# Designing a minibinder against an archaeal MoaD/ThiS family protein

The target was a MoaD/ThiS family protein from Archaea.

Target sequence: MITVKVRILTGLKNKVGSDEVTLLFDKPVSIRRVLEAICEKFNLRNEDIFWFNILRPDLRIFVNGVDYLILGGLDAIIEQSCEIVLLGVSHGG

Starting design: SPSSETSEKIKELIQELREEADKVDSKEARERILDEYMKRVSELDIPEEEKEMLKEQLEYLKFFAGNPDLFKRHLNKLAAAIQ

Structure prediction before any mutation:
């Protein structure tokens, strides 16, 4: 059993209605799968998290404080319990 | 995903960017092309949120302007992602 604690911060918090969620998986899963599970749990549209088939460029993901891109991007596999920070950022016009 | 019309405009712009980037061979030239395309994104008839997403991608590409292989790899990833 893998426990993934997701802290949901600025920019996405209002769509989720919570600032953290705990997800349980019975086997290793990709970061993409974790994001899909968040969409399913909170009835989010794909466009709330994804832009085309990548993470929305205005979102950031850290796994135990490490940028997900360093871990291999959305296809990186989570093999043990961890904490994920999902952060939305604004870019002024 | 963006509307079909918005998606087509983004695809066309990125394809043009790929073609222009293949013609140049320096960090400074790639940076200049990216700055020009930032301006072209601002002028596209697409929703402002889509412009913001695309501009974030172009800013990300700037970090690779000094490395032609990484630049091409990431630009190709963007092009593939918007298919």
């Amino acid at each position: 059993m893998i426990t993934v604690k997701v802290r949901i911060l600025t920019g996405l918090k209002n769509k989720v209605g919570s600032d953290e969620v705990t997800l349980l998986f019975d086997k290793p899963v990709s970061i993409r799968r974790v994001l899909e599970a968040i969409c399913e749990k909170f009835n989010l549209r794909n466009e709330d998290i994804f832009w085309f088939n990548i993470l929305r460029p205005d979102l950031r993901i850290f796994v135990n404080g490490v940028d997900y891109l360093i871990l291999g991007g959305l296809d990186a596999i989570i093999e043990q319990s961890c904490e994920i920070v999902l952060l939305g950022v604004s870019h002024g016009g | 995903s963006p509307s079909s019309e918005t998606s087509e405009k983004i695809k066309e712009l990125i394809q043009e960017l790929r073609e222009e980037a293949d013609k140049v061979d320096s960090k400074e030239a790639r940076e200049r092309i990216l700055d020009e395309y930032m301006k072209r994104v601002s002028e596209l008839d697409i929703p402002e949120e889509e412009k913001e997403m695309l501009k974030e991608q172009l800013e990300y590409l700037k970090f690779f302007a000094g490395n032609p292989d990484l630049f091409k790899r990431h630009l190709n990833k963007l092009a593939a992602a918007i298919q």

All structures and binding outcomes described here came from computational prediction, and none was measured.

## Helix 3 and the target surface from Ile54 to Ile70

The first trial changed the binder's glutamine 57 to tyrosine. The glutamine, in helix 3, lay against the target's Ile54 and Pro57. The calculation strongly favored the mutation, and it became the baseline. Tyrosine kept both neighbors, and its ring probably covered these nonpolar side chains better than an amide could. Elsewhere, the binder's Phe64 and His74 reached the target's Leu69, Tyr60 gained a hydrogen bond to the target's Asp67, and Glu49 lost its salt bridge to the target's Arg56.

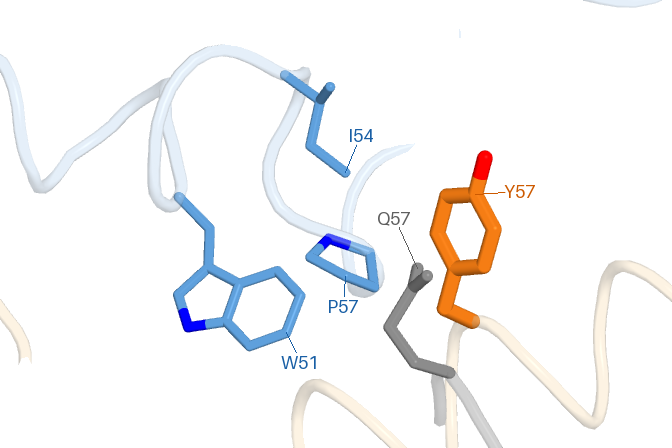
Glutamine 57 to tyrosine beside the target's Trp51, Ile54 and Pro57, with the old side chain gray, the new one orange and the target blue. Here and below, any dashes link polar atoms that lie close in one sampled model; a bond that most other predictions lack is treated as absent in the text.

Trial 2 combined tyrosine 60 to asparagine in helix 3 with leucine 70 to methionine and isoleucine 82 to threonine in helix 4. On the target, the tyrosine had touched Arg60, Asp67 and Leu69, the leucine had grazed Leu69, and the isoleucine had rested on Phe52. This set was favored, and all three mutations joined Tyr57 in the baseline. Asn60 hydrogen-bonded to the target's Arg60 and Pro57 backbone, Met70 met the target's Ile70, and Thr82 stayed on Phe52. The binder's Phe63 and Ala81 also gained contacts, with the target's Ile70 and Phe52 respectively. No single mutation could be credited.

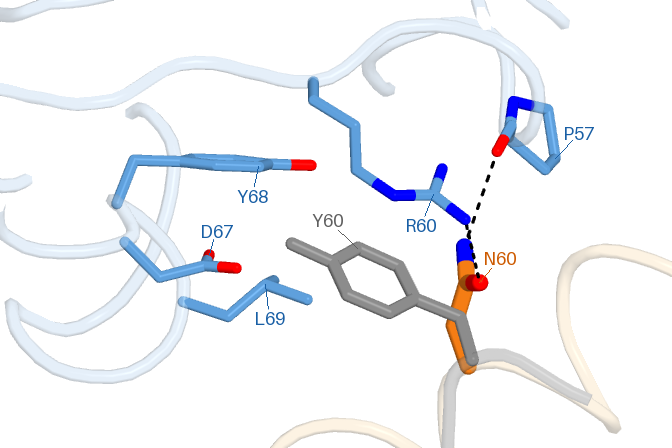
Tyrosine 60 to asparagine, with the target's Pro57, Arg60, Asp67, Tyr68 and Leu69.

## Around the target's Leu69, Ile70 and Gly72

Trial 3 changed lysine 77 to glutamate in helix 4, where the lysine donated a hydrogen bond to the backbone of the target's Gly72. The calculation disfavored it. Glutamate lay against the target's Ile54 instead. A carboxylate cannot donate to a backbone carbonyl, which may explain the cost.

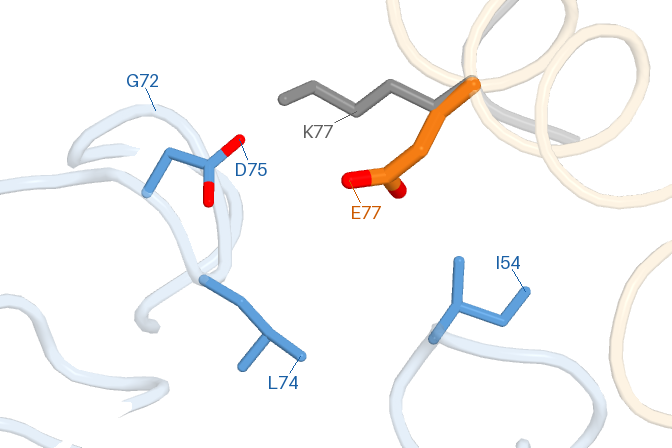
Lysine 77 to glutamate, with the target's Ile54, Gly72, Leu74 and Asp75.

In trial 4, phenylalanine 64 to glutamine replaced a helix 3 ring that covered the target's Leu69 and Ile70. The mutation was disfavored. Glutamine found no lasting partner, and the binder's Phe63 and Met70 also left Ile70. The ring seemed to hold a small hydrophobic cluster together.

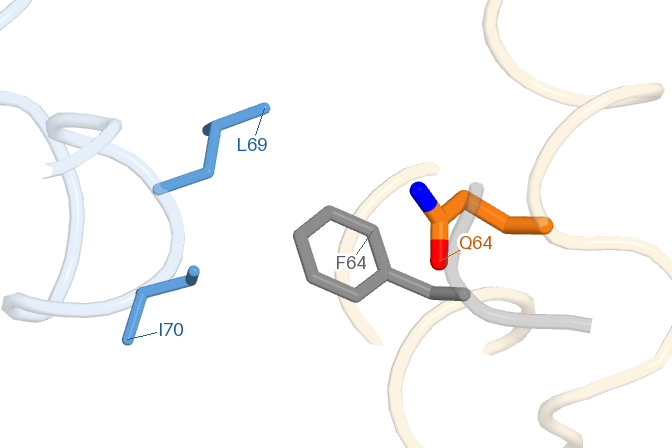
Phenylalanine 64 to glutamine, with the target's Leu69 and Ile70.

## The Trp51 and Phe52 loop and its neighbors

Trial 5 made the mutations glutamate 50 to lysine, leucine 54 to alanine and alanine 81 to asparagine. The glutamate had hydrogen-bonded to the target's Trp51, the leucine had leaned on that same residue, and the alanine had touched the target's Phe52. The calculation strongly disfavored the combination and could not place the binder reliably. Reversing a charge, trimming a hydrophobic side chain and adding a polar one may together have been too much for this aromatic patch.

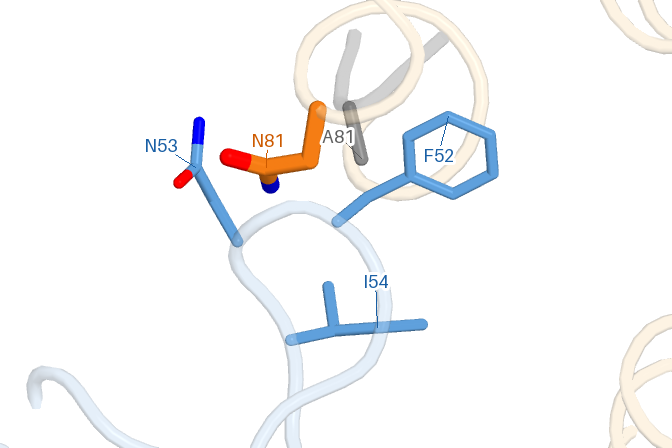
Alanine 81 to asparagine, with the target's Phe52, Asn53 and Ile54.

Trial 6 changed serine 1 to tyrosine at the binder's N-terminus, which had only brushed the target's Phe52. The result was disfavored. Tyrosine did settle against Phe52, so the contacts did not explain the outcome.

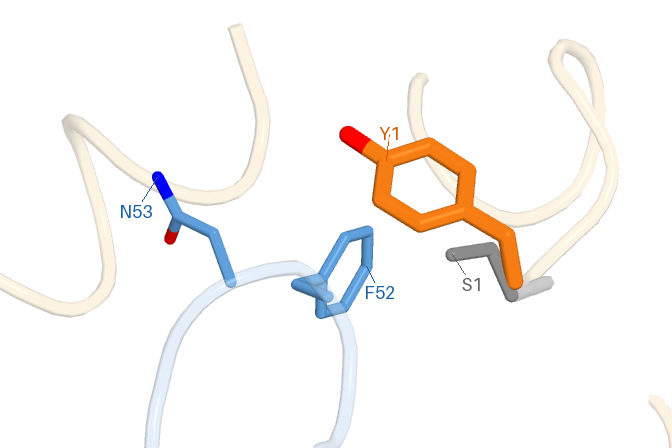
Serine 1 to tyrosine, with the target's Phe52 and Asn53.

## Along the face of helix 3

Trial 7 brought together leucine 54 to isoleucine, glutamate 56 to glutamine and phenylalanine 63 to leucine. On the target, the leucine touched Trp51 and the phenylalanine Ile70, while the glutamate lay on Pro57, formed a salt bridge with Arg60 and hydrogen-bonded to His91. The calculation was essentially indifferent, and the baseline stood. Both hydrophobic replacements kept their partners, but Gln56 retained only Pro57, and the binder's Asn60 lost its bond to Arg60. These polar links were apparently dispensable in this setting.

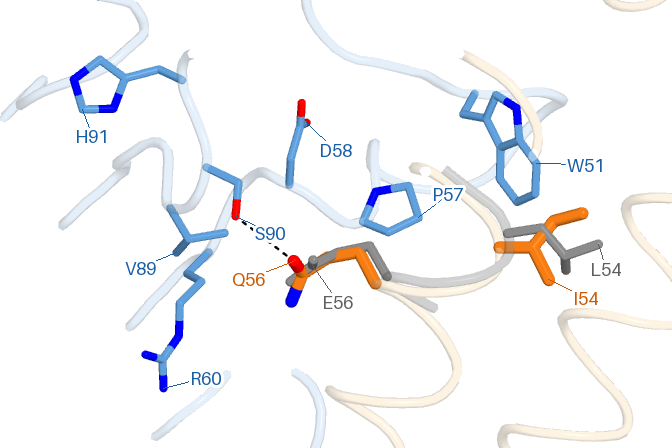
Glutamate 56 to glutamine and leucine 54 to isoleucine, with target residues including Trp51, Pro57, Arg60 and His91.

Trial 8 tested serine 1 to asparagine, phenylalanine 64 to tyrosine and methionine 70 to glutamine. The serine had skimmed the target's Phe52, the phenylalanine had covered its Leu69 and Ile70, and the methionine had touched Ile70. Together they were strongly disfavored. Asn1 bonded to the Phe52 backbone, but Tyr64 held only Leu69 and Gln70 had no stable contact. The binder's His74 and Lys77 also lost their hydrogen bonds to the target backbone. Added polarity around Ile70 was a plausible cause, though it was not isolated.

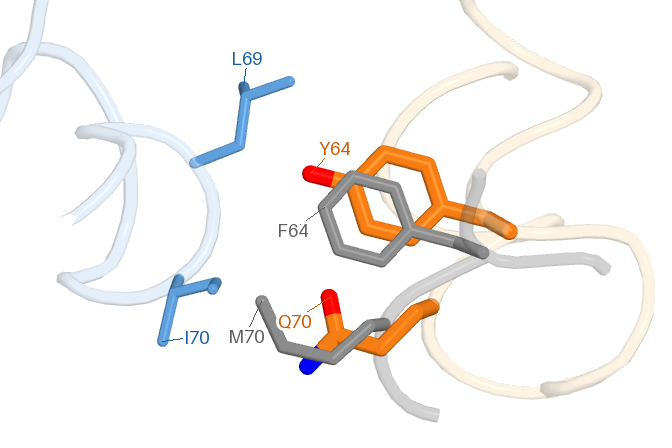
Phenylalanine 64 to tyrosine and methionine 70 to glutamine, with the target's Leu69 and Ile70.

Methionine 53 to tyrosine, in trial 9, altered a helix 3 residue spanning the target's Trp51, Pro57 and Asp58. It was neither favored nor disfavored, and was not kept. Tyrosine preserved those contacts and added a hydrogen bond to the target's Arg56, while the binder's Lys77 lost its bond to the target's Gly72. Gains and losses may have cancelled.

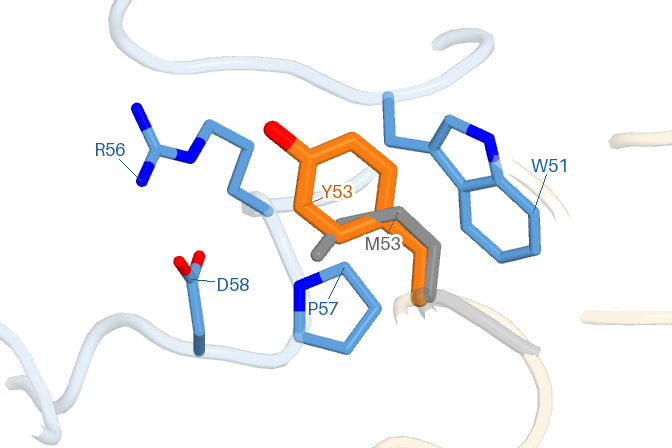
Methionine 53 to tyrosine, with the target's Trp51, Arg56, Pro57 and Asp58.

## Helices 1, 3 and 4 around Trp51 and Phe52

Trial 10 changed serine 7 to alanine, in helix 1 against the target's Phe52. The calculation showed no real preference, so serine stayed. Alanine made the same contact, suggesting that the hydroxyl contributed little.

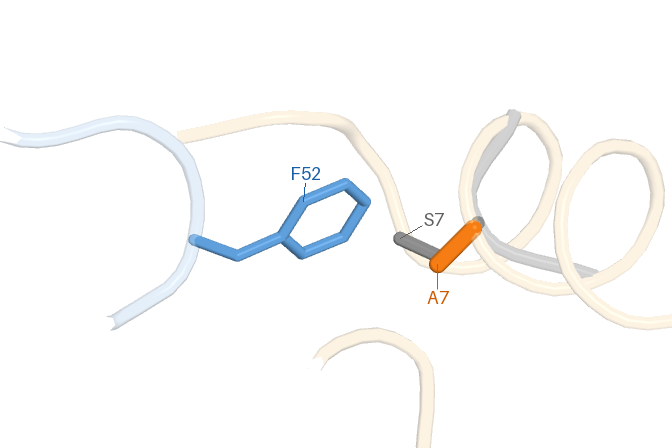
Serine 7 to alanine, with the target's Phe52.

In trial 11, glutamate 50 to aspartate shortened the side chain that hydrogen-bonded to the target's Trp51. The outcome was about level with the baseline, which was retained. Aspartate kept the bond, so either length of carboxylate seemed adequate.

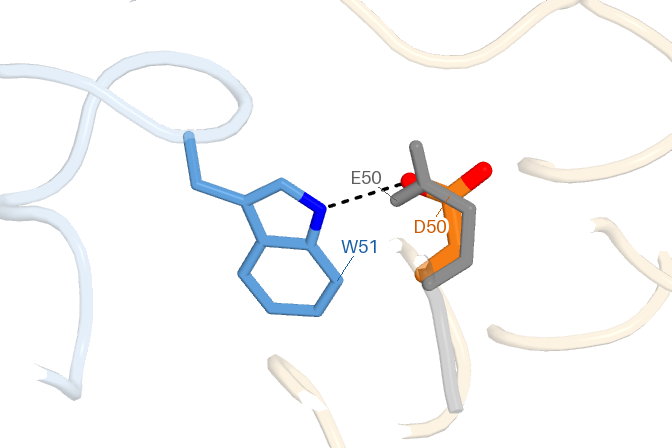
Glutamate 50 to aspartate, with the target's Trp51.

Trial 12 combined glutamate 50 to valine, asparagine 60 to aspartate and phenylalanine 64 to leucine. On the target, the original residues had respectively bonded to Trp51, bonded to Arg60 and the Pro57 backbone, and covered Leu69 and Ile70. This variant was heavily disfavored, and no dependable binding arrangement emerged. Valine cannot hydrogen-bond through its side chain, aspartate cannot donate as asparagine does, and leucine offers less surface than phenylalanine. Any of these could have contributed.

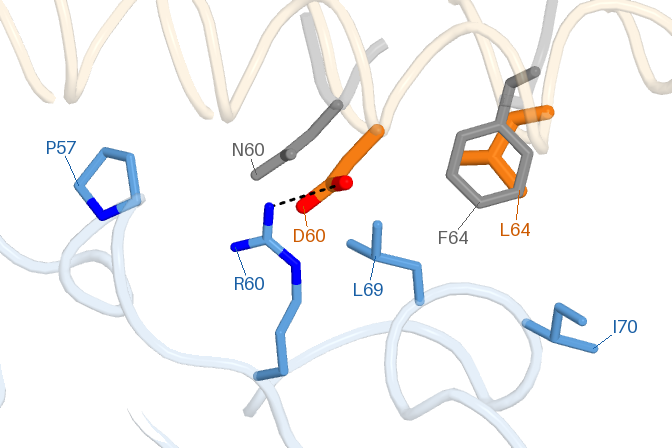
Asparagine 60 to aspartate and phenylalanine 64 to leucine, with the target's Pro57, Arg60, Leu69 and Ile70.

Trial 13 changed leucine 78 to tyrosine, where helix 4 rested on the target's Trp51. The calculation came out strongly against it. Tyrosine left Trp51 and only grazed the target's Ile54, while the binder's Met53 lost the target's Pro57 and Ala81 shifted from the target's Phe52 to Asn53. The larger, polar-tipped ring probably did not fit the space that leucine had filled.

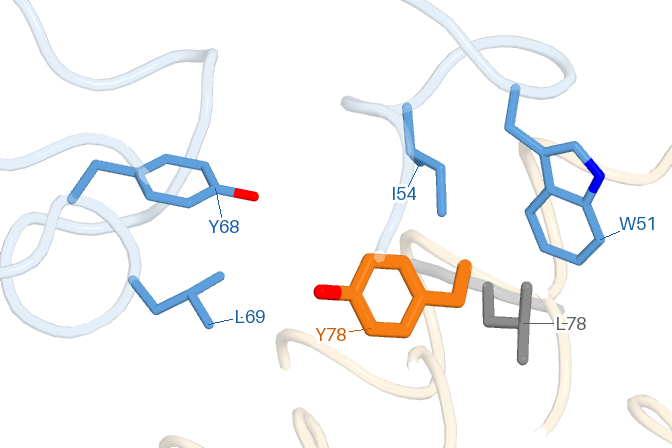
Leucine 78 to tyrosine, with the target's Trp51, Ile54, Tyr68 and Leu69.

## Across the target's Pro57 and Arg60

Trial 14 joined methionine 53 to phenylalanine, glutamate 56 to glycine and lysine 72 to glutamine. The methionine had touched the target's Trp51, Pro57 and Asp58, and the glutamate its Pro57, Arg60 and His91, while the lysine had no regular partner. The trio was strongly disfavored. Phe53 kept the methionine's contacts and added the target's Arg56, Gly56 scarcely reached Pro57, and Gln72 remained free. The binder's Asn60, Lys77 and Leu78 lost their links to the target's Pro57, Gly72 and Trp51, respectively. Glycine may have loosened helix 3, although it was never tested alone.

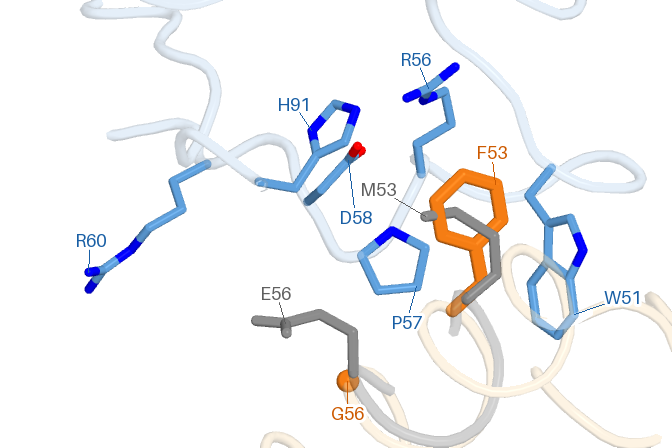
Methionine 53 to phenylalanine and glutamate 56 to glycine, with the target's Trp51, Arg56, Pro57, Asp58, Arg60 and His91.

Trial 15 made the single mutation glutamate 56 to alanine, again at the residue touching the target's Pro57, Arg60 and His91. It made little difference to the calculation and was not adopted. Alanine held only Pro57. As in trial 7, the salt bridge appeared expendable, and alanine, unlike glycine, supports a helix well.

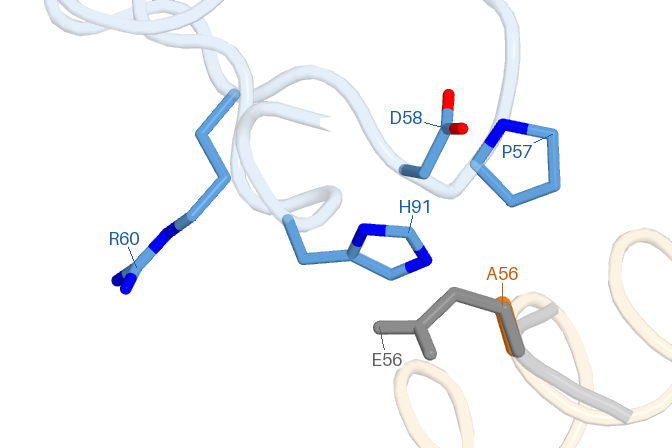
Glutamate 56 to alanine, with the target's Pro57, Asp58, Arg60 and His91.

## From Trp51 across to Ile70

Trial 16 tested isoleucine 10 to leucine in helix 1, glutamate 50 to glutamine and phenylalanine 63 to tyrosine. The original residues had contacted the target's Phe52, Trp51 and Ile70, respectively. Although each change looked conservative, the set was strongly disfavored, and the binder's position became uncertain. The lost charge near Trp51 and the new hydroxyl near Ile70 were both possible causes.

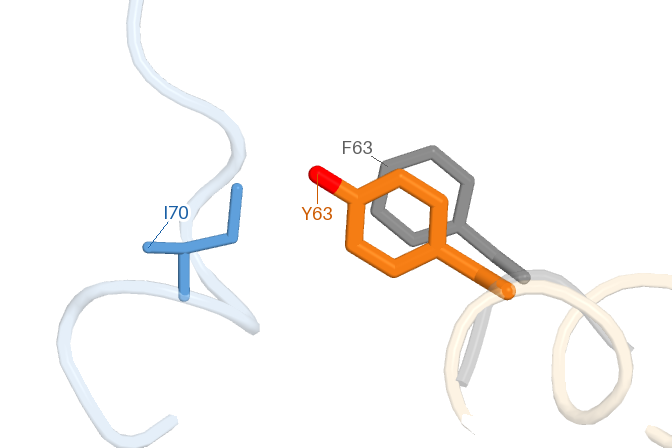
Phenylalanine 63 to tyrosine, with the target's Ile70.

Glutamate 50 to methionine, in trial 17, replaced the hydrogen-bond partner of the target's Trp51 with no other change. The calculation disfavored it. Methionine lay against the target's Trp51 and Phe52, but the binder's Ser7, Ile10 and Ala81 all lost Phe52. Given that aspartate was tolerated and every variant lacking an acid here fared worse, a carboxylate probably suited this position best.

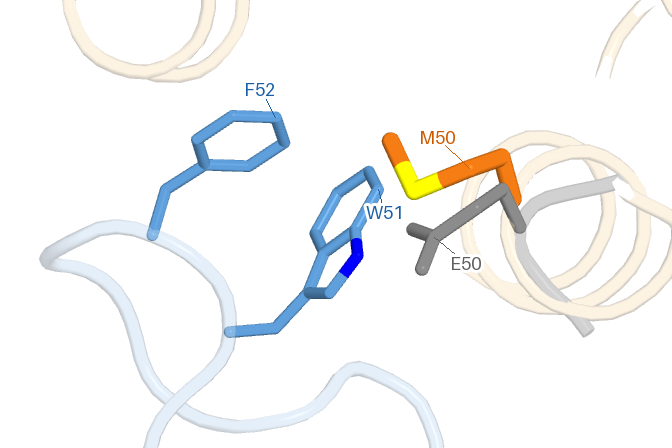
Glutamate 50 to methionine, with the target's Trp51 and Phe52.

Trial 18 combined isoleucine 10 to alanine, tyrosine 57 to aspartate and phenylalanine 63 to tyrosine. On the target, the isoleucine had touched Phe52, the tyrosine Ile54 and Pro57, and the phenylalanine Ile70. These mutations were strongly disfavored, with no trustworthy model of the complex. A charge in place of the ring favored in the first trial was a likely problem, but the other changes could also have mattered.

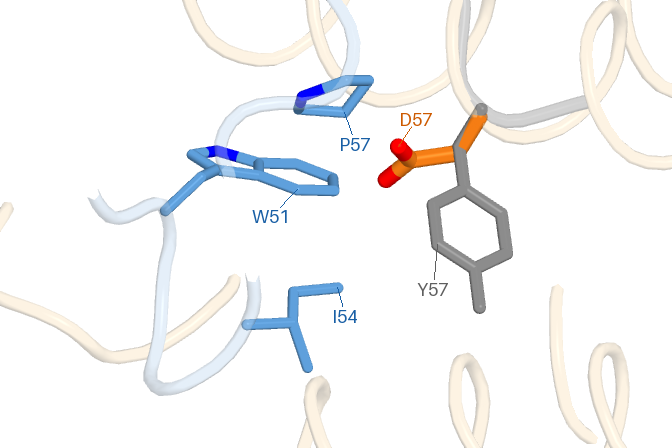
Tyrosine 57 to aspartate, with the variant laid onto the earlier design's pose beside the target's Trp51, Ile54 and Pro57.

Trial 19 changed methionine 53 to arginine, at the position contacting the target's Trp51, Pro57 and Asp58. This mutation was disfavored. Arginine kept Trp51 and Pro57, lost Asp58 and brought its positive charge close to the target's Arg56. Since tyrosine had been tolerated, repulsion seemed a likelier reason than bulk.

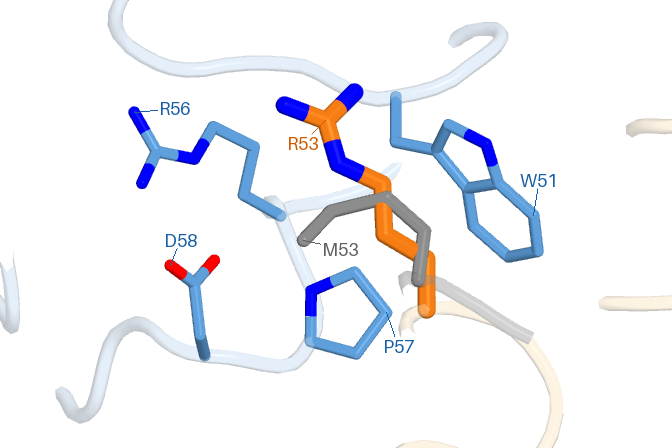
Methionine 53 to arginine, with the target's Trp51, Arg56, Pro57 and Asp58.

## The whole interface

The best design was the baseline set in trial 2, carrying Tyr57, Asn60, Met70 and Thr82. The calculation strongly favored it over the start and predicted its interface with confidence.

Final design: SPSSETSEKIKELIQELREEADKVDSKEARERILDEYMKRVSELDIPEEEKEMLKEYLENLKFFAGNPDMFKRHLNKLAAATQ

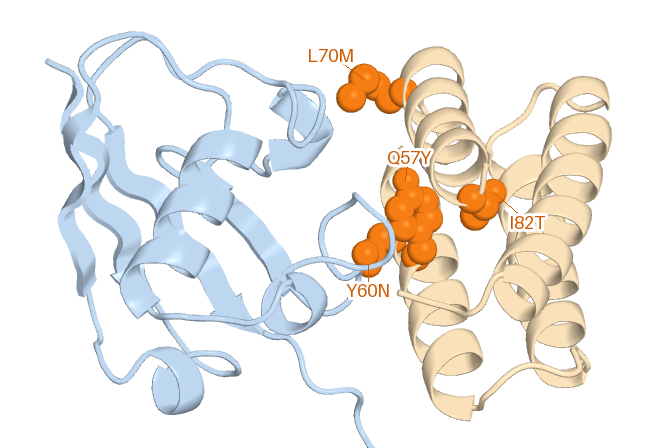
The final complex, with the target pale blue, the binder pale orange and the side chains that differ from the start as orange spheres.

The predictions favored a binder that covered the target's exposed hydrophobic residues. Tyrosine at binder position 57, over the target's Ile54 and Pro57, gave the clearest gain. The target's Leu69 and Ile70 were best served by phenylalanine at binder position 64, with nonpolar neighbors at 63 and 70. Its Trp51 suited aliphatic side chains at binder positions 54 and 78 and an acid at 50, while its Phe52 was cradled by the binder's Pro2, Ser7, Ile10, Ala81 and Thr82.

Hydrogen bonds to the target backbone came from the binder's Asn60, His74 and Lys77, although only the lysine was tested alone. Binder position 53 accepted methionine or tyrosine, and positions 7 and 56 tolerated alanine. The predictions argued against a positive charge beside the target's Arg56, an acid at binder position 77, tyrosine at 1 or 78, loss of the acid at 50, and polar replacements in the cluster over the target's Leu69 and Ile70.